The target is an EfeO-type cupredoxin-like domain-containing protein from Intrasporangium. Its site combines several loops, neighbouring strands and a short helix, and the binder is a nanobody, numbered sequentially along its chain rather than by an antibody scheme. However plausible, the structures and binding effects described here are computed, not measured.

Target sequence: MRVNRALPYAIGLLALFGAASCGSPDALSPEAIASAPVASRMEISVSGTTITPPPTQVELGVGQALELTVTVDHDDELHAHGFNGAEADLKAGKPTTVRLVGTESGVFEVETHDPALTILTVAVR

Starting binder, the first baseline: QVQLVETGGGLVQAGGSLRLSCAASGRSISEKIMAWFRQAPGTEREFVALITWGGRTNYADSVKGRFVISRDNDKNMAYLQMNSLKSEDTAIYYCGAFGPIPVDDDGNPPLIIYWGQGTQVTVSS

The two are predicted to dock like this:
Amino acid sequence: MRVNRALPYAIGLLALFGAASCGSPDALSPEAIASAPVASRMEISVSGTTITPPPTQVELGVGQALELTVTVDHDDELHAHGFNGAEADLKAGKPTTVRLVGTESGVFEVETHDPALTILTVAVR
Amino acid sequence: QVQLVETGGGLVQAGGSLRLSCAASGRSISEKIMAWFRQAPGTEREFVALITWGGRTNYADSVKGRFVISRDNDKNMAYLQMNSLKSEDTAIYYCGAFGPIPVDDDGNPPLIIYWGQGTQVTVSS
Repeated sequence: MRVNRALPYAIGLLALFGAASCGSPDALSPEAIASAPVASRMEISVSGTTITPPPTQVELGVGQALELTVTVDHDDELHAHGFNGAEADLKAGKPTTVRLVGTESGVFEVETHDPALTILTVAVR
Repeated sequence: QVQLVETGGGLVQAGGSLRLSCAASGRSISEKIMAWFRQAPGTEREFVALITWGGRTNYADSVKGRFVISRDNDKNMAYLQMNSLKSEDTAIYYCGAFGPIPVDDDGNPPLIIYWGQGTQVTVSS
């Protein structure tokens, strides 16, 4: 039985540069996802069950990225539905930034896990 | 983290078919973009195909019309059906899953791809 190895950063990105055919493919290639332009940046704080700013909906285009920075008051986990299974460990007091690339249209929630809180809604069009 | 194991490789005559399987564990792939890459000796790993969690697909030009990527989220599996195989398809084939995209200080996040150990496909003439 072979066990997968997850490697941190860089190795996957370097392998993807083998798709060096020039240009912007249609929105859906490993390179296009890795290089999606940042259209929006947000900062969210969670203290207990209080979310600051209060949860809102942001707009994002397919092929665009949202940079989301989250600070929590206890260890938790972030889950961004609809964003390539984006999950991140959140450490109390440490801002954590994730990049959410819109690859499918829809309206998706970003949430914490313990407790489960919806901290943002992202409309991808 | 997701762990990936590829199976189904082997020796096949040119014009033949193989079906590769990618078994995922540790995490569900139901929200992940899954992909296949390959690497022939002396070359860089190259993109073969991807499938989004919404079912959209993209293929390298060299395999379009011959290869079909698919997924079975209930079984936590991804597949690559390879038809009309050619000698140039000989390579180690890797299943990949796109992971979170943390952001560095320059705003150029690397794309994290979790990889399996690979399965050898050899196409004889």

The first variant combines the binder replacements Arg27Lys, Gly55Asn and Asn58Asp. Arg27 in CDR1 forms a salt bridge with target Glu87; in CDR2, Gly55 has no stable partner and Asn58 hydrogen-bonds to the target's Leu28 backbone. The variant is predicted to bind far more loosely. No reliable pose emerges, though Asp58 could not donate a hydrogen bond as asparagine can.

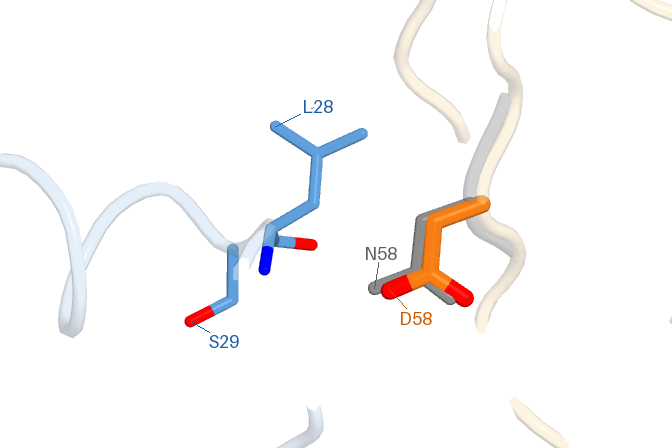
Asn58Asp on the baseline pose, with the old side chain gray, the new one orange, and target Leu28 and Ser29 blue. In every panel, a dashed line is a polar contact in that particular model; a bond that most other predictions lack is treated as absent in the text.

Phe98Leu and Leu111Phe alter CDR3, where Phe98 contacts target Pro30, Ile33 and Asn84, and Leu111 meets target Pro30 and Ala34. Relative to the baseline, the pair seems to leave predicted complex formation about the same, and is not kept. In a shifted pose, Leu98 only grazes the target while Phe111 rests on its Ile33 and Ala34, so losses and gains may cancel.

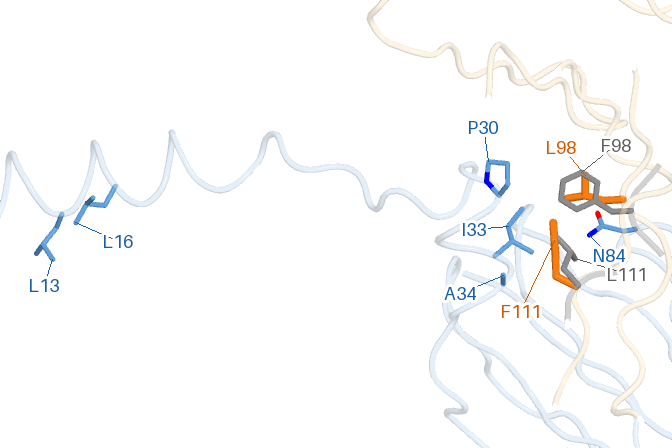
Leu111Phe and Phe98Leu with target Pro30, Ile33, Ala34 and Asn84.

Next come Glu31Phe, Arg56Lys and Leu111Val. Glu31 hydrogen-bonds to target His79 and His81, Arg56 contacts target Leu28, Thr103 and Glu104, and Leu111 lies against the target helix. The variant's modelled grip is far looser than before. Its placement is uncertain, but phenylalanine cannot reproduce glutamate's bonds to the histidines, a likely cost.

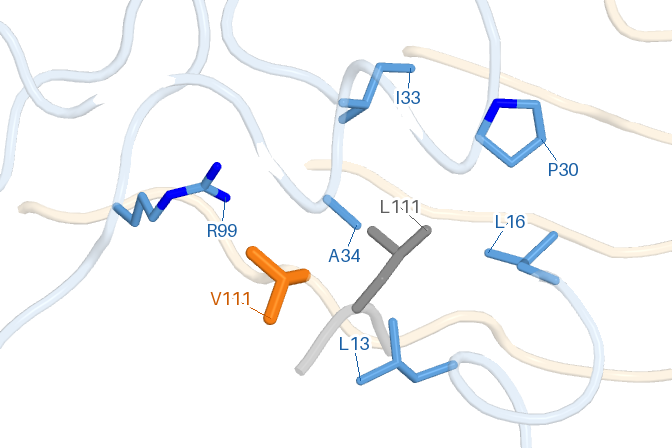
Leu111Val on the baseline pose, with target Pro30, Ile33 and Ala34.

Arg27Gly and Phe98Tyr change the partner of target Glu87 and the ring beside target Pro30 and Ile33. Predicted binding goes down, with no dependable structure to inspect. Removing the positive charge or putting a hydroxyl against a nonpolar patch could each contribute.

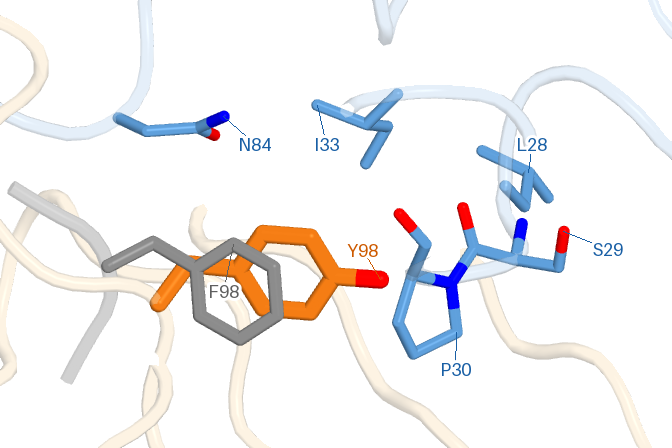
Phe98Tyr with target Pro30, Ile33 and Asn84.

Leu50Phe, Gly55Ile and Phe98Trp enlarge three residues: Leu50 against target Leu28 and Ser29, the unengaged Gly55, and Phe98 at the target helix. This binder is expected to hold the target far more loosely. It has no trustworthy pose, so crowding is only a possible explanation.

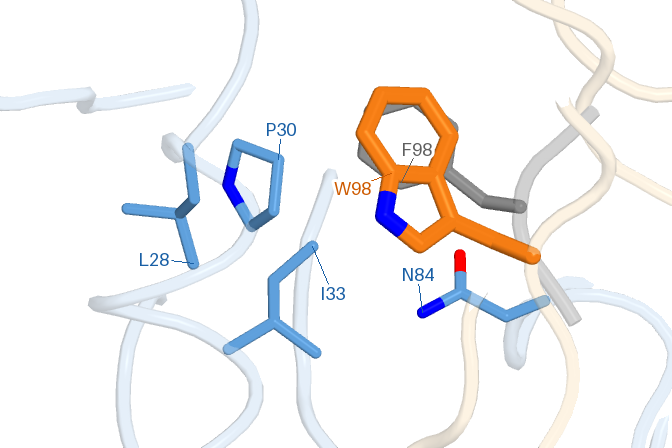
Phe98Trp with target Leu28, Pro30, Ile33 and Asn84.

Trp53Phe changes the CDR2 ring lying on target Gly82, Glu104 and Phe108, while Pro100Val replaces a proline that brushes target Glu87. Relative to the baseline, the pair is predicted to favor complex formation, and both replacements carry forward. Phe53 keeps the same partners, Val100 settles against target Ala86, and binder Lys32 gains a hydrogen bond to the target's Asn84 backbone. The smaller ring apparently suffices, and removing proline may let CDR3 fit better, though neither effect is isolated.

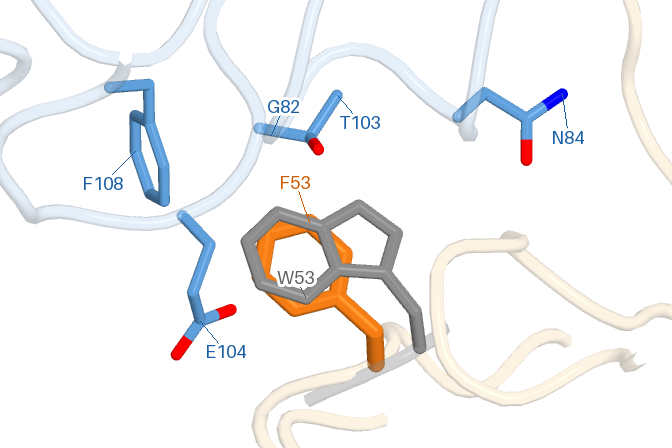
Trp53Phe with target Gly82, Glu104 and Phe108.

Lys32Ile, Thr57Ala and Ile101Val follow. Lys32 makes that new hydrogen bond, Thr57 skims target Leu28, and Ile101 now lacks a steady partner. The computed grip is tighter than before, and this becomes the baseline. The new side chains make little contact themselves, but the pose moves, bringing binder Arg27 to target Gly85 and binder Leu50 to target Pro30. The benefit may therefore be indirect.

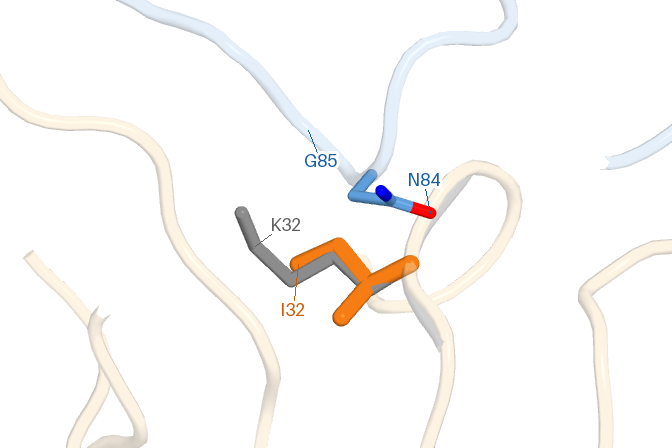
Lys32Ile with target Asn84 and Gly85, the earlier binder overlaid on the new pose.

Phe98Ile, Asn108Tyr and Pro110Val all fall in CDR3. Phe98 sits on target Pro30 and Ile33, Asn108 is free, and Pro110 leans on target Arg99. Predicted binding drops sharply. In the altered pose, Ile98 retains only target Pro30, Tyr108 finds no partner and Val110 makes glancing contacts, suggesting poorer packing.

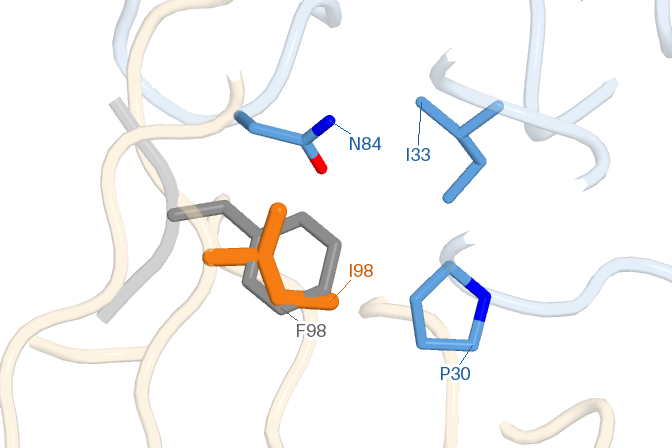
Phe98Ile with target Pro30, Ile33 and Asn84.

Phe53Lys and Asp104Tyr replace the ring on target Gly82, Glu104 and Phe108, and an aspartate without lasting contacts. The variant is predicted to bind far more loosely, and cannot be placed with confidence. Lysine may be a poor substitute for a flat aromatic face, even with target Glu104 nearby.

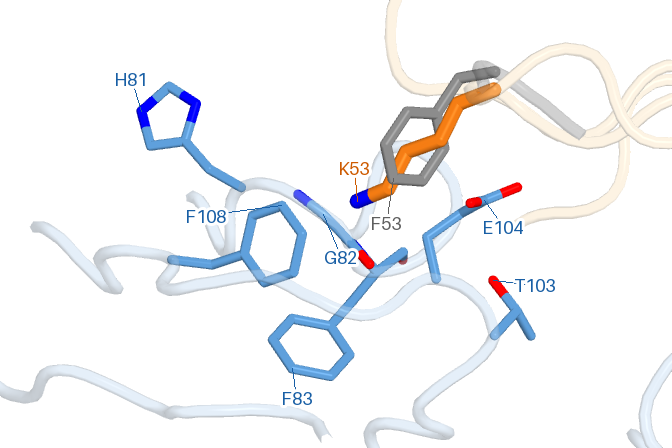
Phe53Lys on the baseline pose, with target Gly82, Glu104 and Phe108.

Asp104Phe and Leu111Pro change the same aspartate and the leucine on target Ile33 and Ala34. Relative to the baseline, they seem to strongly disfavor the modelled complex. Phe104 only brushes target Thr97, and Pro111 loses hold of the target. Proline lacks both leucine's reach and a backbone NH, which plausibly matters here.

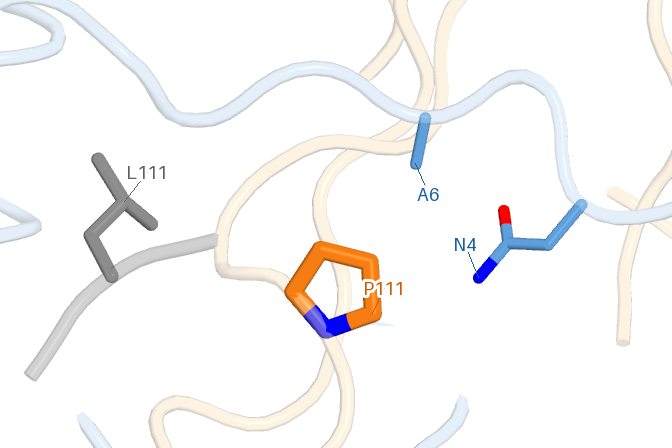
Leu111Pro with target Asn4 and Ala6, the earlier binder overlaid on the new pose.

Phe53Leu, Val101His and Leu111Phe affect the ring beside target Phe108, a valine grazing target Thr97, and the leucine at the target helix. The expected grip is far looser than before. Without a reliable pose the cause is unclear, although both variants that remove the aromatic ring at binder position 53 fare badly.

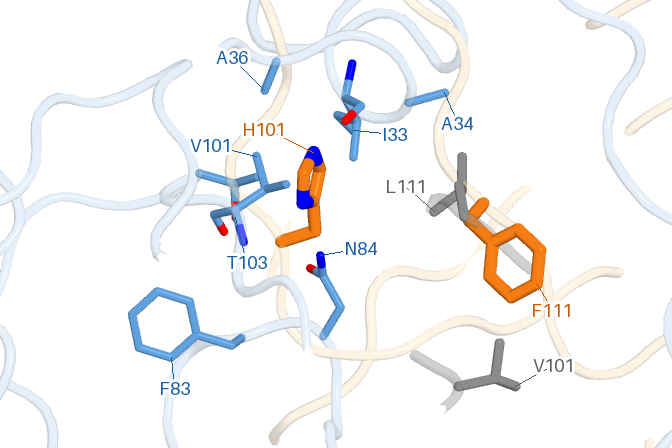
Leu111Phe and Val101His on the baseline pose, with target Ile33, Ala34 and Asn84.

Phe98Ile, Pro102Gln and Pro110Val come next. Phe98 touches target Pro30 and Ile33, Pro102 target Ala88 and Thr96, and Pro110 target Arg99. Predicted binding rises sharply, making this the baseline. The pose shifts: Ile98 and Gln102 touch only lightly, but Val110 meets target Pro8, and binder Val101 packs against target Ile33 and Arg99, pairing with the latter's backbone.

Phe98Ile and Pro110Val fared badly alongside Asn108Tyr, so the difference lies in adding Gln102, keeping Asn108, or both. Losing the rigid proline at 102 may let CDR3 align with the target strand.

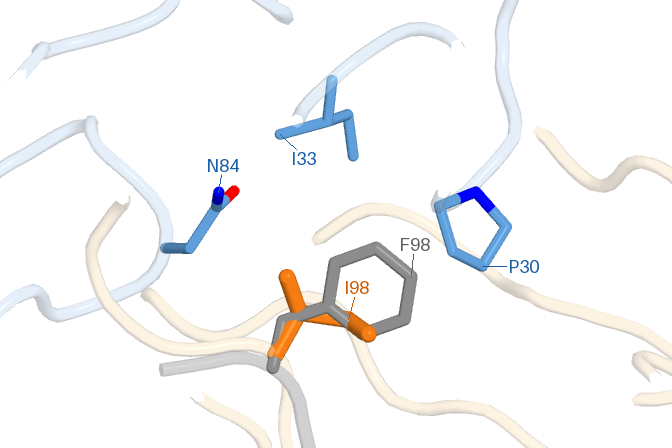
Phe98Ile with target Pro30, Ile33 and Asn84.

Gly99Phe, Leu111Met and Ile113Leu are tried together. Gly99 skims target Asn84, while Leu111 and Ile113 now pair with the backbones of target Tyr9 and Leu7, respectively, and both pack against that tyrosine. The variant is predicted to bind far more loosely. Met111 moves to target Ile33 and Ala34, Leu113 disengages and Phe99 adds little, so lost pairing with the target's N-terminal segment is a likely cause.

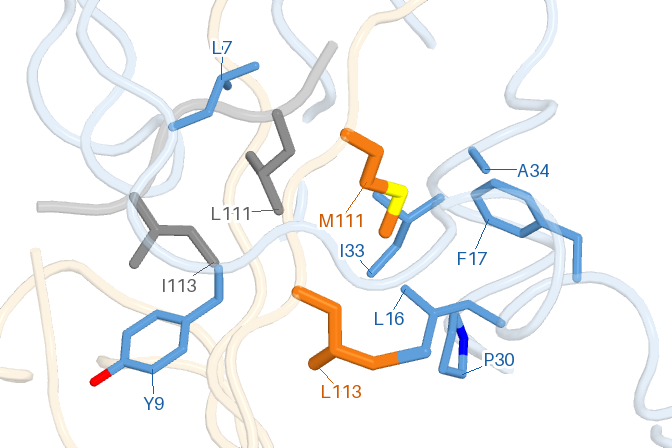
Leu111Met and Ile113Leu with target Leu7, Tyr9, Ile33 and Ala34.

Val103Ala, Leu111Ile and Ile112Phe also alter CDR3. Val103 pairs with target Thr97 and contacts target Arg99, Leu111 holds target Tyr9 and Pro30, and Ile112 brushes target residues 6 to 8. Relative to the baseline, the set is predicted to strongly disfavor complex formation. Ala103 and Ile111 lose the backbone bonds, and Phe112 scarcely reaches target Leu7. Side-chain size and branching may help hold those backbones in register.

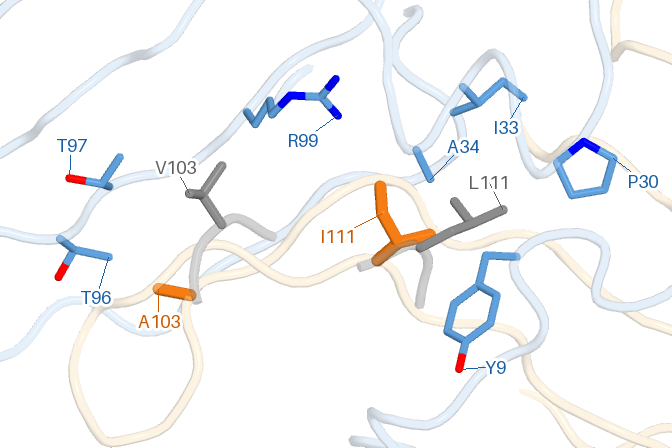
Leu111Ile and Val103Ala with target Tyr9, Pro30, Ala34, Thr97 and Arg99.

Asn58Tyr, Val101Leu and Ile113Arg replace residues that hydrogen-bond to the target backbone at Leu28, Arg99 and Leu7, respectively. The modelled grip is far looser than before. The pose shifts and these bonds vanish, although Tyr58 still rests on target Leu28. The larger side chains probably fit these close approaches poorly, but their separate effects are unknown.

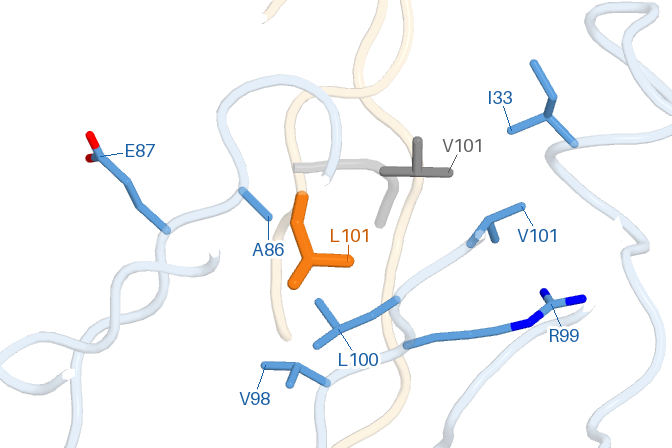
Val101Leu with target Ile33, Ala86, Glu87 and Arg99.

The best design carries Lys32Ile, Trp53Phe, Thr57Ala, Phe98Ile, Pro100Val, Ile101Val, Pro102Gln and Pro110Val. It is predicted to bind far better than the start, through a confidently modelled interface.

Final sequence: QVQLVETGGGLVQAGGSLRLSCAASGRSISEIIMAWFRQAPGTEREFVALITFGGRANYADSVKGRFVISRDNDKNMAYLQMNSLKSEDTAIYYCGAIGVVQVDDDGNPVLIIYWGQGTQVTVSS

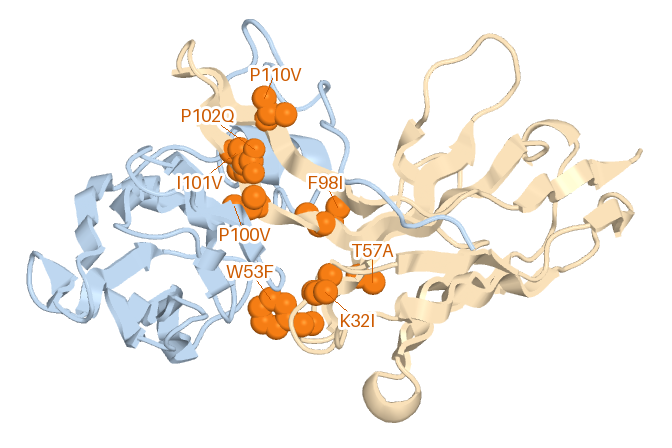
The whole final complex, with the target pale blue, the binder pale orange and side chains that differ from the start as orange spheres.

The predictions favor a CDR3 that pairs with two stretches of target backbone: binder Val101 and Val103 along target Arg99 and Thr97, and binder Leu111 and Ile113 along target Tyr9 and Leu7. Aliphatic side chains suit these positions, with binder Val100 and Val110 packing alongside. Elsewhere, the predictions favor an aromatic residue at binder position 53 against target Phe108, and a set of polar anchors: binder Arg27 and Arg56 for target Glu87 and Glu104, binder Glu31 for target His81, and binder Asn58 for the target's Leu28 backbone.

They disfavor variants that disturb those anchors, enlarge binder positions 50 or 98, or change the shape of the paired CDR3 residues, especially Leu111. Because every variant combines replacements, these preferences are inferences, and the same replacement can fare differently in different company.